Client: The target is a Gemmiger protein containing an RNA polymerase sigma-70 region 4 domain. Its sequence, possibly just one domain, is: METIGRKQEQALHRAELAALGRAQRKSTEPGEALPVTAADRREQVQQFLRRYRQAVAQAEDLAGEVQALRLLEDRLGSTLPPSSPALARLEQLTAQLEDQLARCLDIRAQVERVIQMVGDEQQQRILQLRYIRGMTWERIGHTLTLDERWVRRLHAKTLDSLARHMPPL

The starting design is an 83-residue minibinder: DDDDLDDLLDALDDDEFDDFGDFVDALVDHDPDFSKKDVKAIIKQAKKRAKRYGKIAKASLKFIVKIYIRGARKLQKAMKRAQ

A model of the two together, with the target as the first chain:
Amino acid sequence: METIGRKQEQALHRAELAALGRAQRKSTEPGEALPVTAADRREQVQQFLRRYRQAVAQAEDLAGEVQALRLLEDRLGSTLPPSSPALARLEQLTAQLEDQLARCLDIRAQVERVIQMVGDEQQQRILQLRYIRGMTWERIGHTLTLDERWVRRLHAKTLDSLARHMPPL
Amino acid sequence: DDDDLDDLLDALDDDEFDDFGDFVDALVDHDPDFSKKDVKAIIKQAKKRAKRYGKIAKASLKFIVKIYIRGARKLQKAMKRAQ
Repeated sequence: METIGRKQEQALHRAELAALGRAQRKSTEPGEALPVTAADRREQVQQFLRRYRQAVAQAEDLAGEVQALRLLEDRLGSTLPPSSPALARLEQLTAQLEDQLARCLDIRAQVERVIQMVGDEQQQRILQLRYIRGMTWERIGHTLTLDERWVRRLHAKTLDSLARHMPPL
Repeated sequence: DDDDLDDLLDALDDDEFDDFGDFVDALVDHDPDFSKKDVKAIIKQAKKRAKRYGKIAKASLKFIVKIYIRGARKLQKAMKRAQ
């Protein structure tokens, strides 16, 4: 019963995934499209899935920089002139952080749509824990009460399936 | 350590705290590098940012809090390496 429903959902999700892949290609330089093997397509799928955590890491770096400048501002308080370079830098970094947070949310929505194309719920959950929550393979195994090697095997299988059903990225 | 911080942030995502006050107490009790004053200030800043996104859901606020807390951890590590 679940397997039949999952296969129907996979077919619908493949159509959505193809549309997402076409949208992604439009955003890249045309001259970068090269003939690819199945292994190269799997790597492209994984790099697409990694985009969310990469964007989050950049936001975390910016947040740390903003905090460092706020700590300095608090120590130097009223001794800073109103037009100081430090206050200008704080405003600039804060604006960059706001932009990066918006990028994170947009990328998350894109990655979530690809994950939803996976019909098997356990495979979806592995992708969500890995690429949205940012868990290590060890933590994923503990969270799902699965052997870590089995988690890695399922993950590889899921990437191969996505690579076969996605257009070239 | 980072595993314990990850557990607390995962608990926040899973709505295991009644409010941010309980999260603050748990974080400060578990991690000596965070003070109550500093974590409350982080949450205040996260709320300020969440308002700027207009119709931001509660999930967006938790997302911003996690970014700021992990950013603070990265700063703590950078300061320790400079020692």

Where does it sit?

Consultant: On a mostly helical site. The binder's third and fourth helices face the target's nonpolar Leu97, Leu101 and Leu105 and acidic Glu60, Asp61 and Glu98. Its first helix faces the target's Arg133 and Arg139. All structures and binding changes here come from computational modelling, not measurement.

Client: Explain what Y53L/Y68R does to binding.

Consultant: It is predicted to impair binding. The binder's Tyr53 hydrogen-bonds to the backbone of target Glu98 and rests against Leu101, whereas leucine only grazes Glu98. Binder Tyr68 lies against target Ala63 and Leu97; arginine gives that up and brings positive charge near target Arg70. Either replacement could be responsible, and neither is kept.

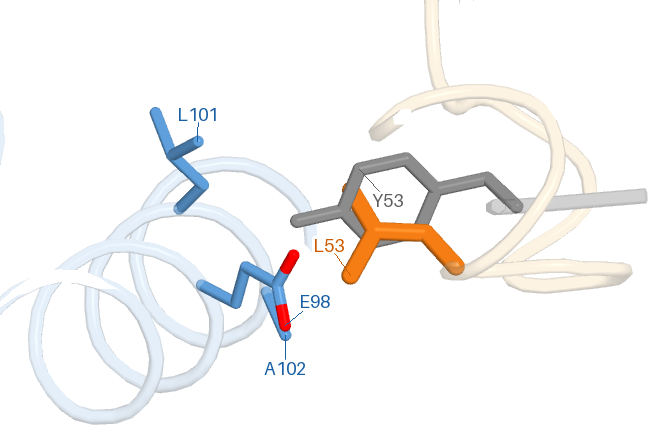
Y53L, with the old side chain in gray, the new one in orange, and target Glu98, Leu101 and Ala102 in blue. Only one of the repeated predictions is pictured each time, with dashes for its possible hydrogen bonds; the text follows the consensus of the predictions, so the two can differ.

Client: If the binder carried K74M, would binding get stronger?

Consultant: No, it is expected to weaken instead. Lys74, on the binder's fourth helix, forms salt bridges with target Glu60 and Asp61 and a hydrogen bond to the Ala57 backbone. Methionine still touches both acids but has no charge to pair with them, which probably explains the loss.

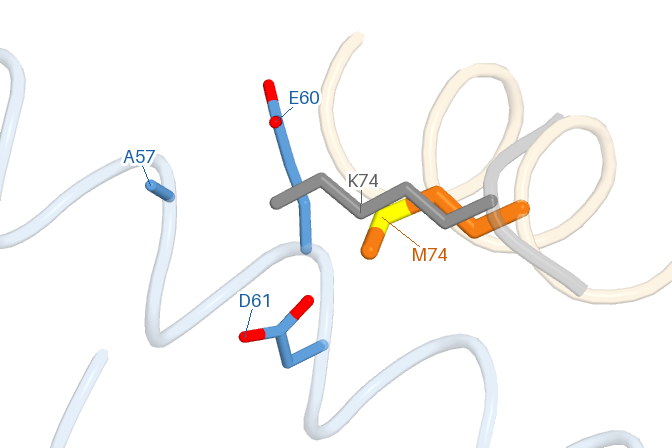
K74M beside target Ala57, Glu60 and Asp61.

Client: Can you tell me whether binding gets worse or better with the I67K variant?

Consultant: Far worse, by prediction. The binder's Ile67 nestles against target Ala59, Glu60 and Leu101. With lysine, the binder cannot be placed reliably, so its new contacts are unknown. Burying a charge in that largely nonpolar spot is a plausible cause.

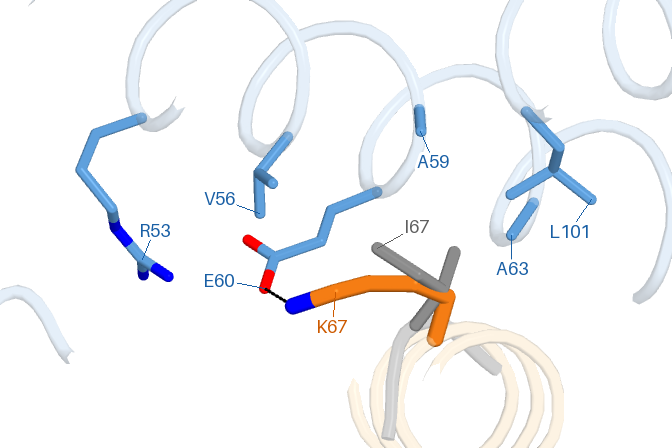
I67K among target Arg53, Val56, Ala59, Glu60, Ala63 and Leu101.

Client: Does R70Q leave binding intact?

Consultant: No, it impairs predicted binding. Glutamine keeps binder Arg70's contact with target Glu60 and removes a positive charge near target Arg53, so the local contacts don't explain the result. The cost may lie in the binder's first helix: Asp13 and Asp14 lose their salt bridges to target Arg133, and Asp10 its bridge to Arg139, although binder Asp6 gains one to Arg133.

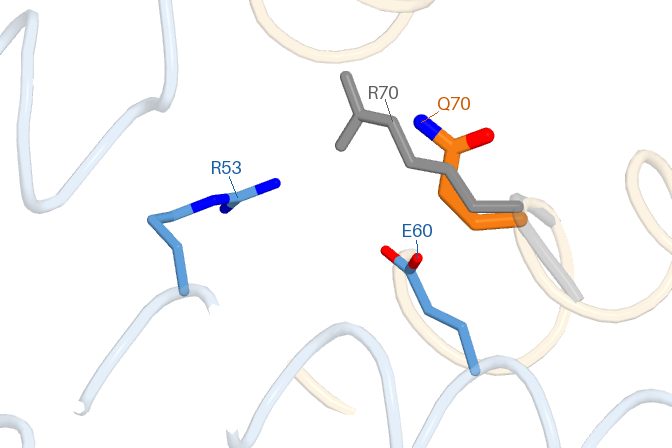
R70Q beside target Arg53 and Glu60.

Client: Explain what Y53E does to binding.

Consultant: It lowers computed binding. The binder's tyrosine meets target Leu101 and the Glu98 backbone, while glutamate hardly reaches Glu98. Losing the ring's packing probably hurts, and an acid is an unpromising neighbour for another acid.

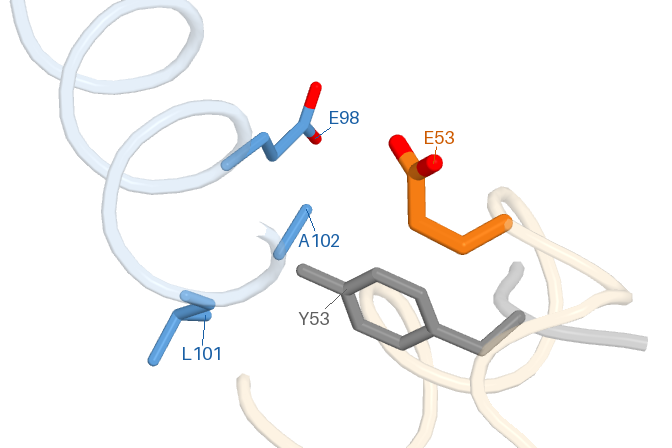
Y53E near target Glu98, Leu101 and Ala102.

Client: If the binder carried R49V/K74H, would it bind more strongly?

Consultant: No, predicted binding stays about the same. Valine at binder position 49 still touches target Glu98, losing arginine's salt bridge to it but also the like charge near target Arg70. Binder His74 trades lysine's salt bridges for a hydrogen bond to target Asp61 and stays against Glu60. These effects may offset one another.

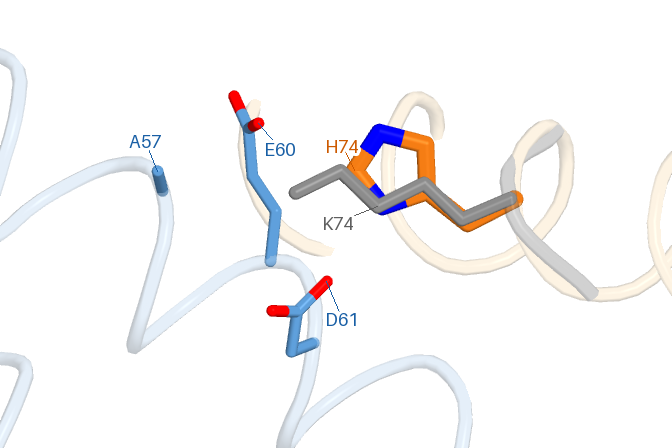
K74H beside target Ala57, Glu60 and Asp61.

Client: Is binding worse or better with R49K?

Consultant: Most likely neither, according to the model. Lysine on the binder's third helix preserves arginine's packing and salt bridge with target Glu98, so the two seem interchangeable here. The starting sequence remains the best design so far.

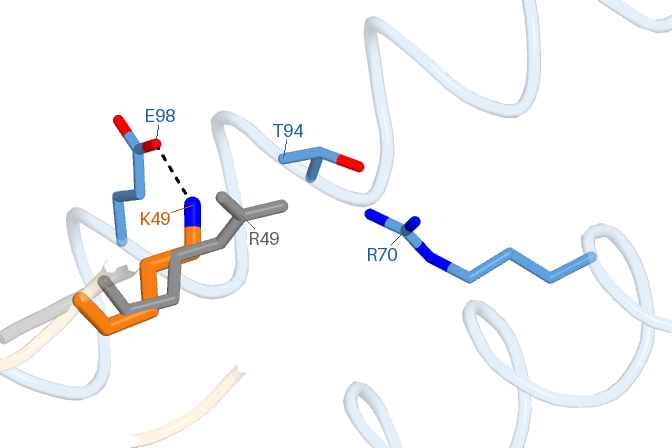
R49K near target Arg70, Thr94 and Glu98.

Client: Does F63M leave binding intact?

Consultant: Yes, and it is predicted to improve it. Phe63, on the binder's fourth helix, touches target Leu101, Cys104 and Leu105. Methionine keeps the last two and reaches target Tyr52, while Leu101 gains contact with binder Ile64 and loses it with binder Tyr53. A flexible nonpolar chain may fit this patch better than a rigid ring. This variant becomes the best design so far.

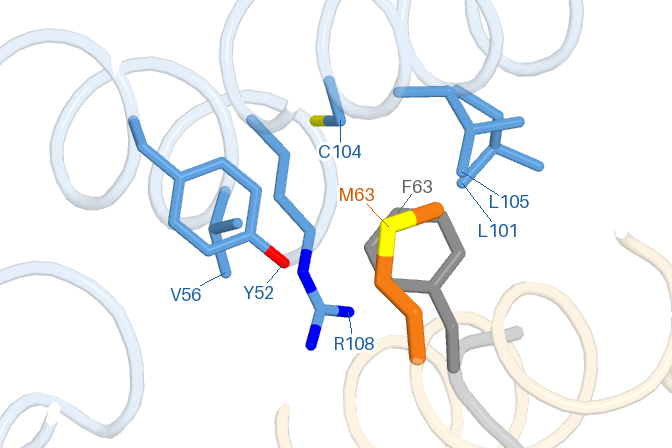
F63M among target Tyr52, Val56, Leu101, Cys104, Leu105 and Arg108.

Client: Explain what adding K55V does.

Consultant: It leaves modelled binding essentially unchanged. Position 55 is in a binder loop, and neither lysine nor valine makes a lasting target contact in this design, which fits the outcome. Lysine stays.

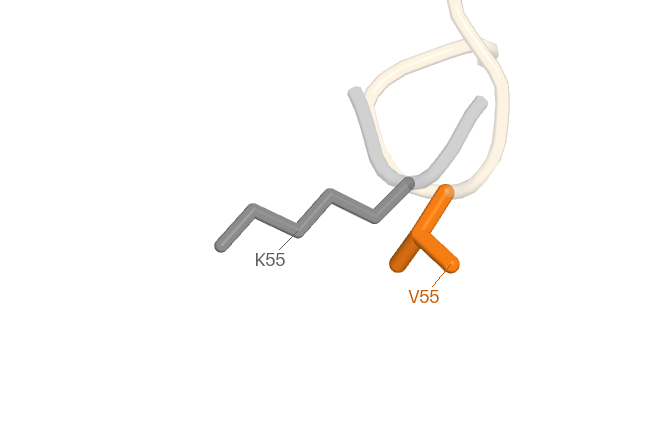
K55V, with no target residue close enough to be drawn.

Client: If the binder carried D14L, would binding get stronger?

Consultant: No, it is predicted to weaken sharply. Asp14, on the binder's first helix, forms a salt bridge with target Arg133, whereas leucine finds no stable partner. Binder Asp13 also loses its hold on Arg133, and binder Asp10 its bridge to target Arg139, suggesting that these acids work as a cluster.

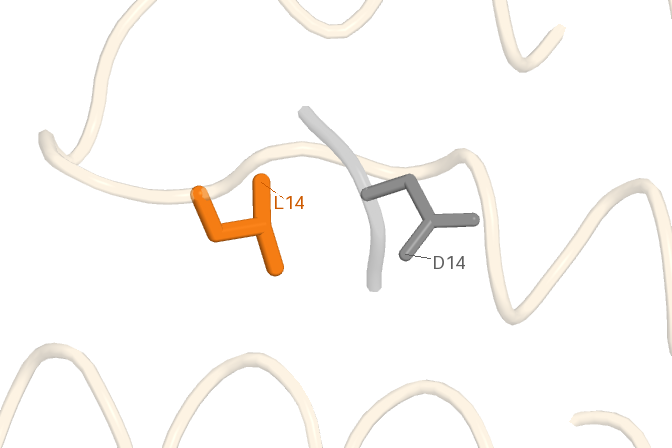
D14L, with the old binder laid onto the new pose and no target residue near enough to draw.

Client: Can you tell me whether D13L makes binding worse or better?

Consultant: Much worse, in the prediction. Binder Asp13 lies against target Arg133 and pairs with its charge, and leucine does neither. Binder Asp10 again loses its bridge to target Arg139. New contacts elsewhere, including a salt bridge from binder Arg70 to target Glu60, apparently cannot compensate. Both aspartates stay.

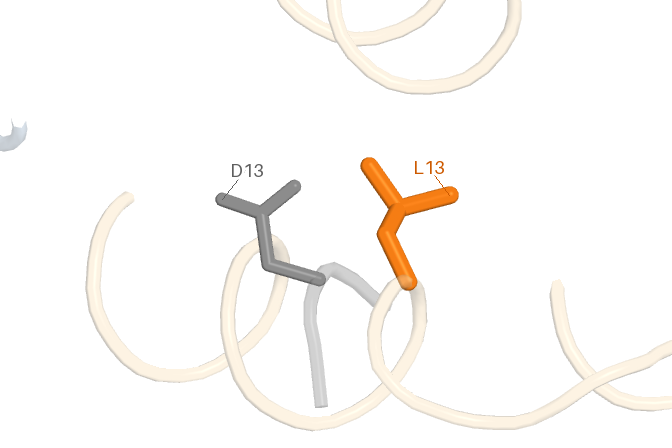
D13L, with the old binder overlaid on the new pose and no target residue within drawing range.

Client: Does R49M/Y53L leave binding intact?

Consultant: Yes, and computed binding improves greatly. In the best design so far, binder Arg49 touches target Glu98 and Leu101; methionine keeps both contacts without the salt bridge to Glu98. Binder Tyr53 rests on target Ala102 and Leu105, while leucine covers Glu98, Leu101 and Ala102. Binder Gln45, Arg52 and Lys55 also gain packing against target Arg70, Glu98 and Leu105, respectively.

The nonpolar pair may seat the third helix more snugly. Neither replacement can take the credit alone, and Y53L's earlier showing with Y68R suggests that its company matters. Both are carried forward with F63M.

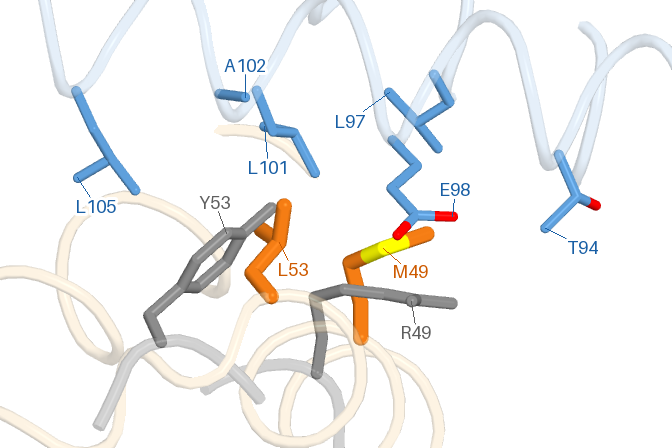
R49M/Y53L beside target Thr94, Leu97, Glu98, Leu101, Ala102 and Leu105.

Client: Explain what D10F/Y68L does to binding.

Consultant: It leaves predicted binding about level. Binder Asp10's salt bridges to target Arg133 and Arg139 give way to phenylalanine packing against both and Met135, plus a backbone hydrogen bond to Arg133. Binder Leu68 only brushes target Ala63 and Leu97, where tyrosine sits closely. A gain may cancel a loss, and the pair is not adopted.

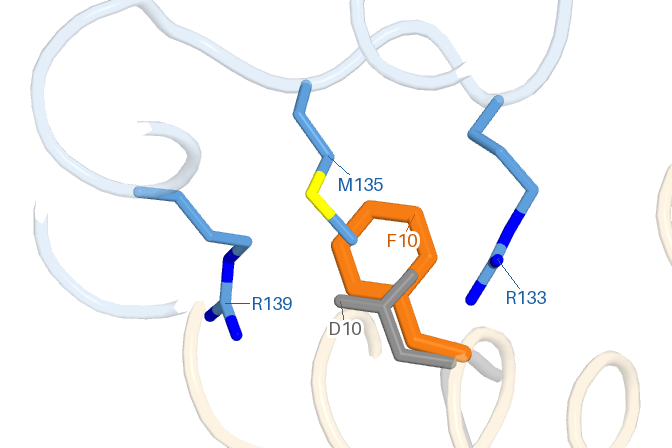
D10F beside target Arg133, Met135 and Arg139.

Client: If the binder carried M49L/G71A, would binding get stronger?

Consultant: No, the model expects it to weaken. Binder Leu49 touches target Glu98 and Leu101 as methionine does, but binder Leu53 loses both contacts. Binder Gly71 skims target Glu60, Ala63, Gly64 and Gln67, whereas alanine sits against Ala63. The added methyl may crowd the helices, or branched leucine may displace its neighbour; this variant cannot separate the two.

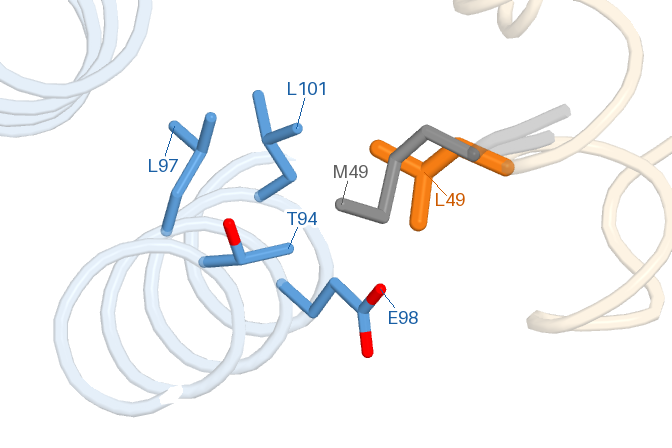
M49L near target Thr94, Leu97, Glu98 and Leu101.

Client: Does binding get worse or better with the D10Q variant?

Consultant: Most likely neither, as computed. Glutamine gives up binder Asp10's salt bridges to target Arg133 and Arg139 and lies against Met135 and Arg139 instead. Packing seems able to stand in for charge here, but with no clear gain, aspartate stays.

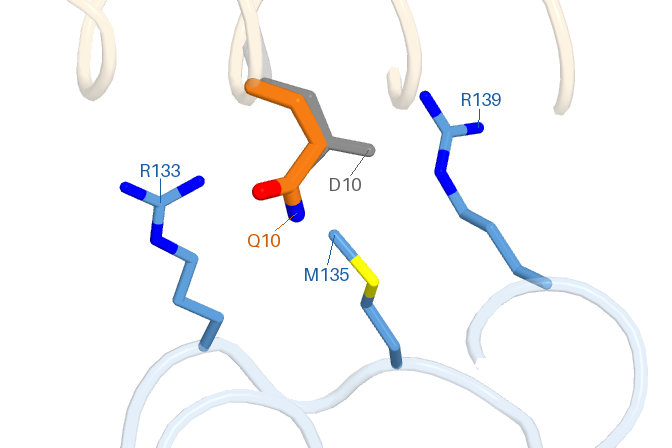
D10Q beside target Arg133, Met135 and Arg139.

Client: Which design comes out best overall?

Consultant: The one carrying R49M/Y53L/F63M, predicted to bind far better than the start, with a confidently modelled interface. Its sequence is: DDDDLDDLLDALDDDEFDDFGDFVDALVDHDPDFSKKDVKAIIKQAKKMAKRLGKIAKASLKMIVKIYIRGARKLQKAMKRAQ

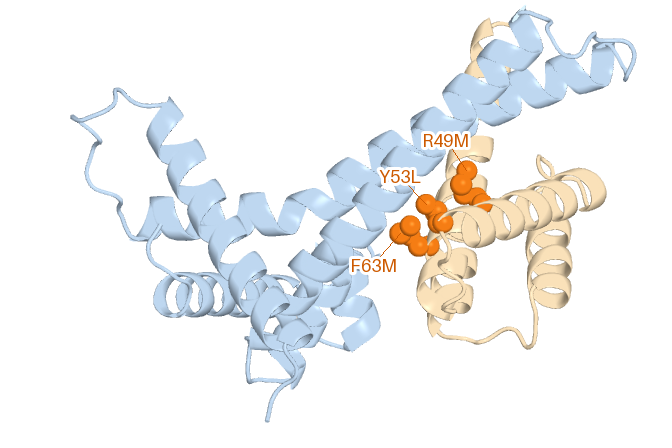
The final complex, with the target in pale blue, the binder in pale orange and the side chains changed by R49M/Y53L/F63M as orange spheres.

Client: What does this target want from a binder?

Consultant: The predictions favor a nonpolar centre over target Leu101 and its neighbours: binder Ile67, a flexible Met63, and Met49 together with Leu53. Around it they favor complementary charges, above all binder Asp13 and Asp14 against target Arg133. Binder position 74 seems to need a polar partner for target Glu60 and Asp61: lysine serves, and histidine is tolerated alongside R49V. Binder position 10 is more forgiving.

They argue against lysine at binder position 67, leucine at 13 or 14, glutamate at 53, methionine at 74 and glutamine at 70. Y68R, M49L and G71A call for caution too, though each appears only in a paired replacement.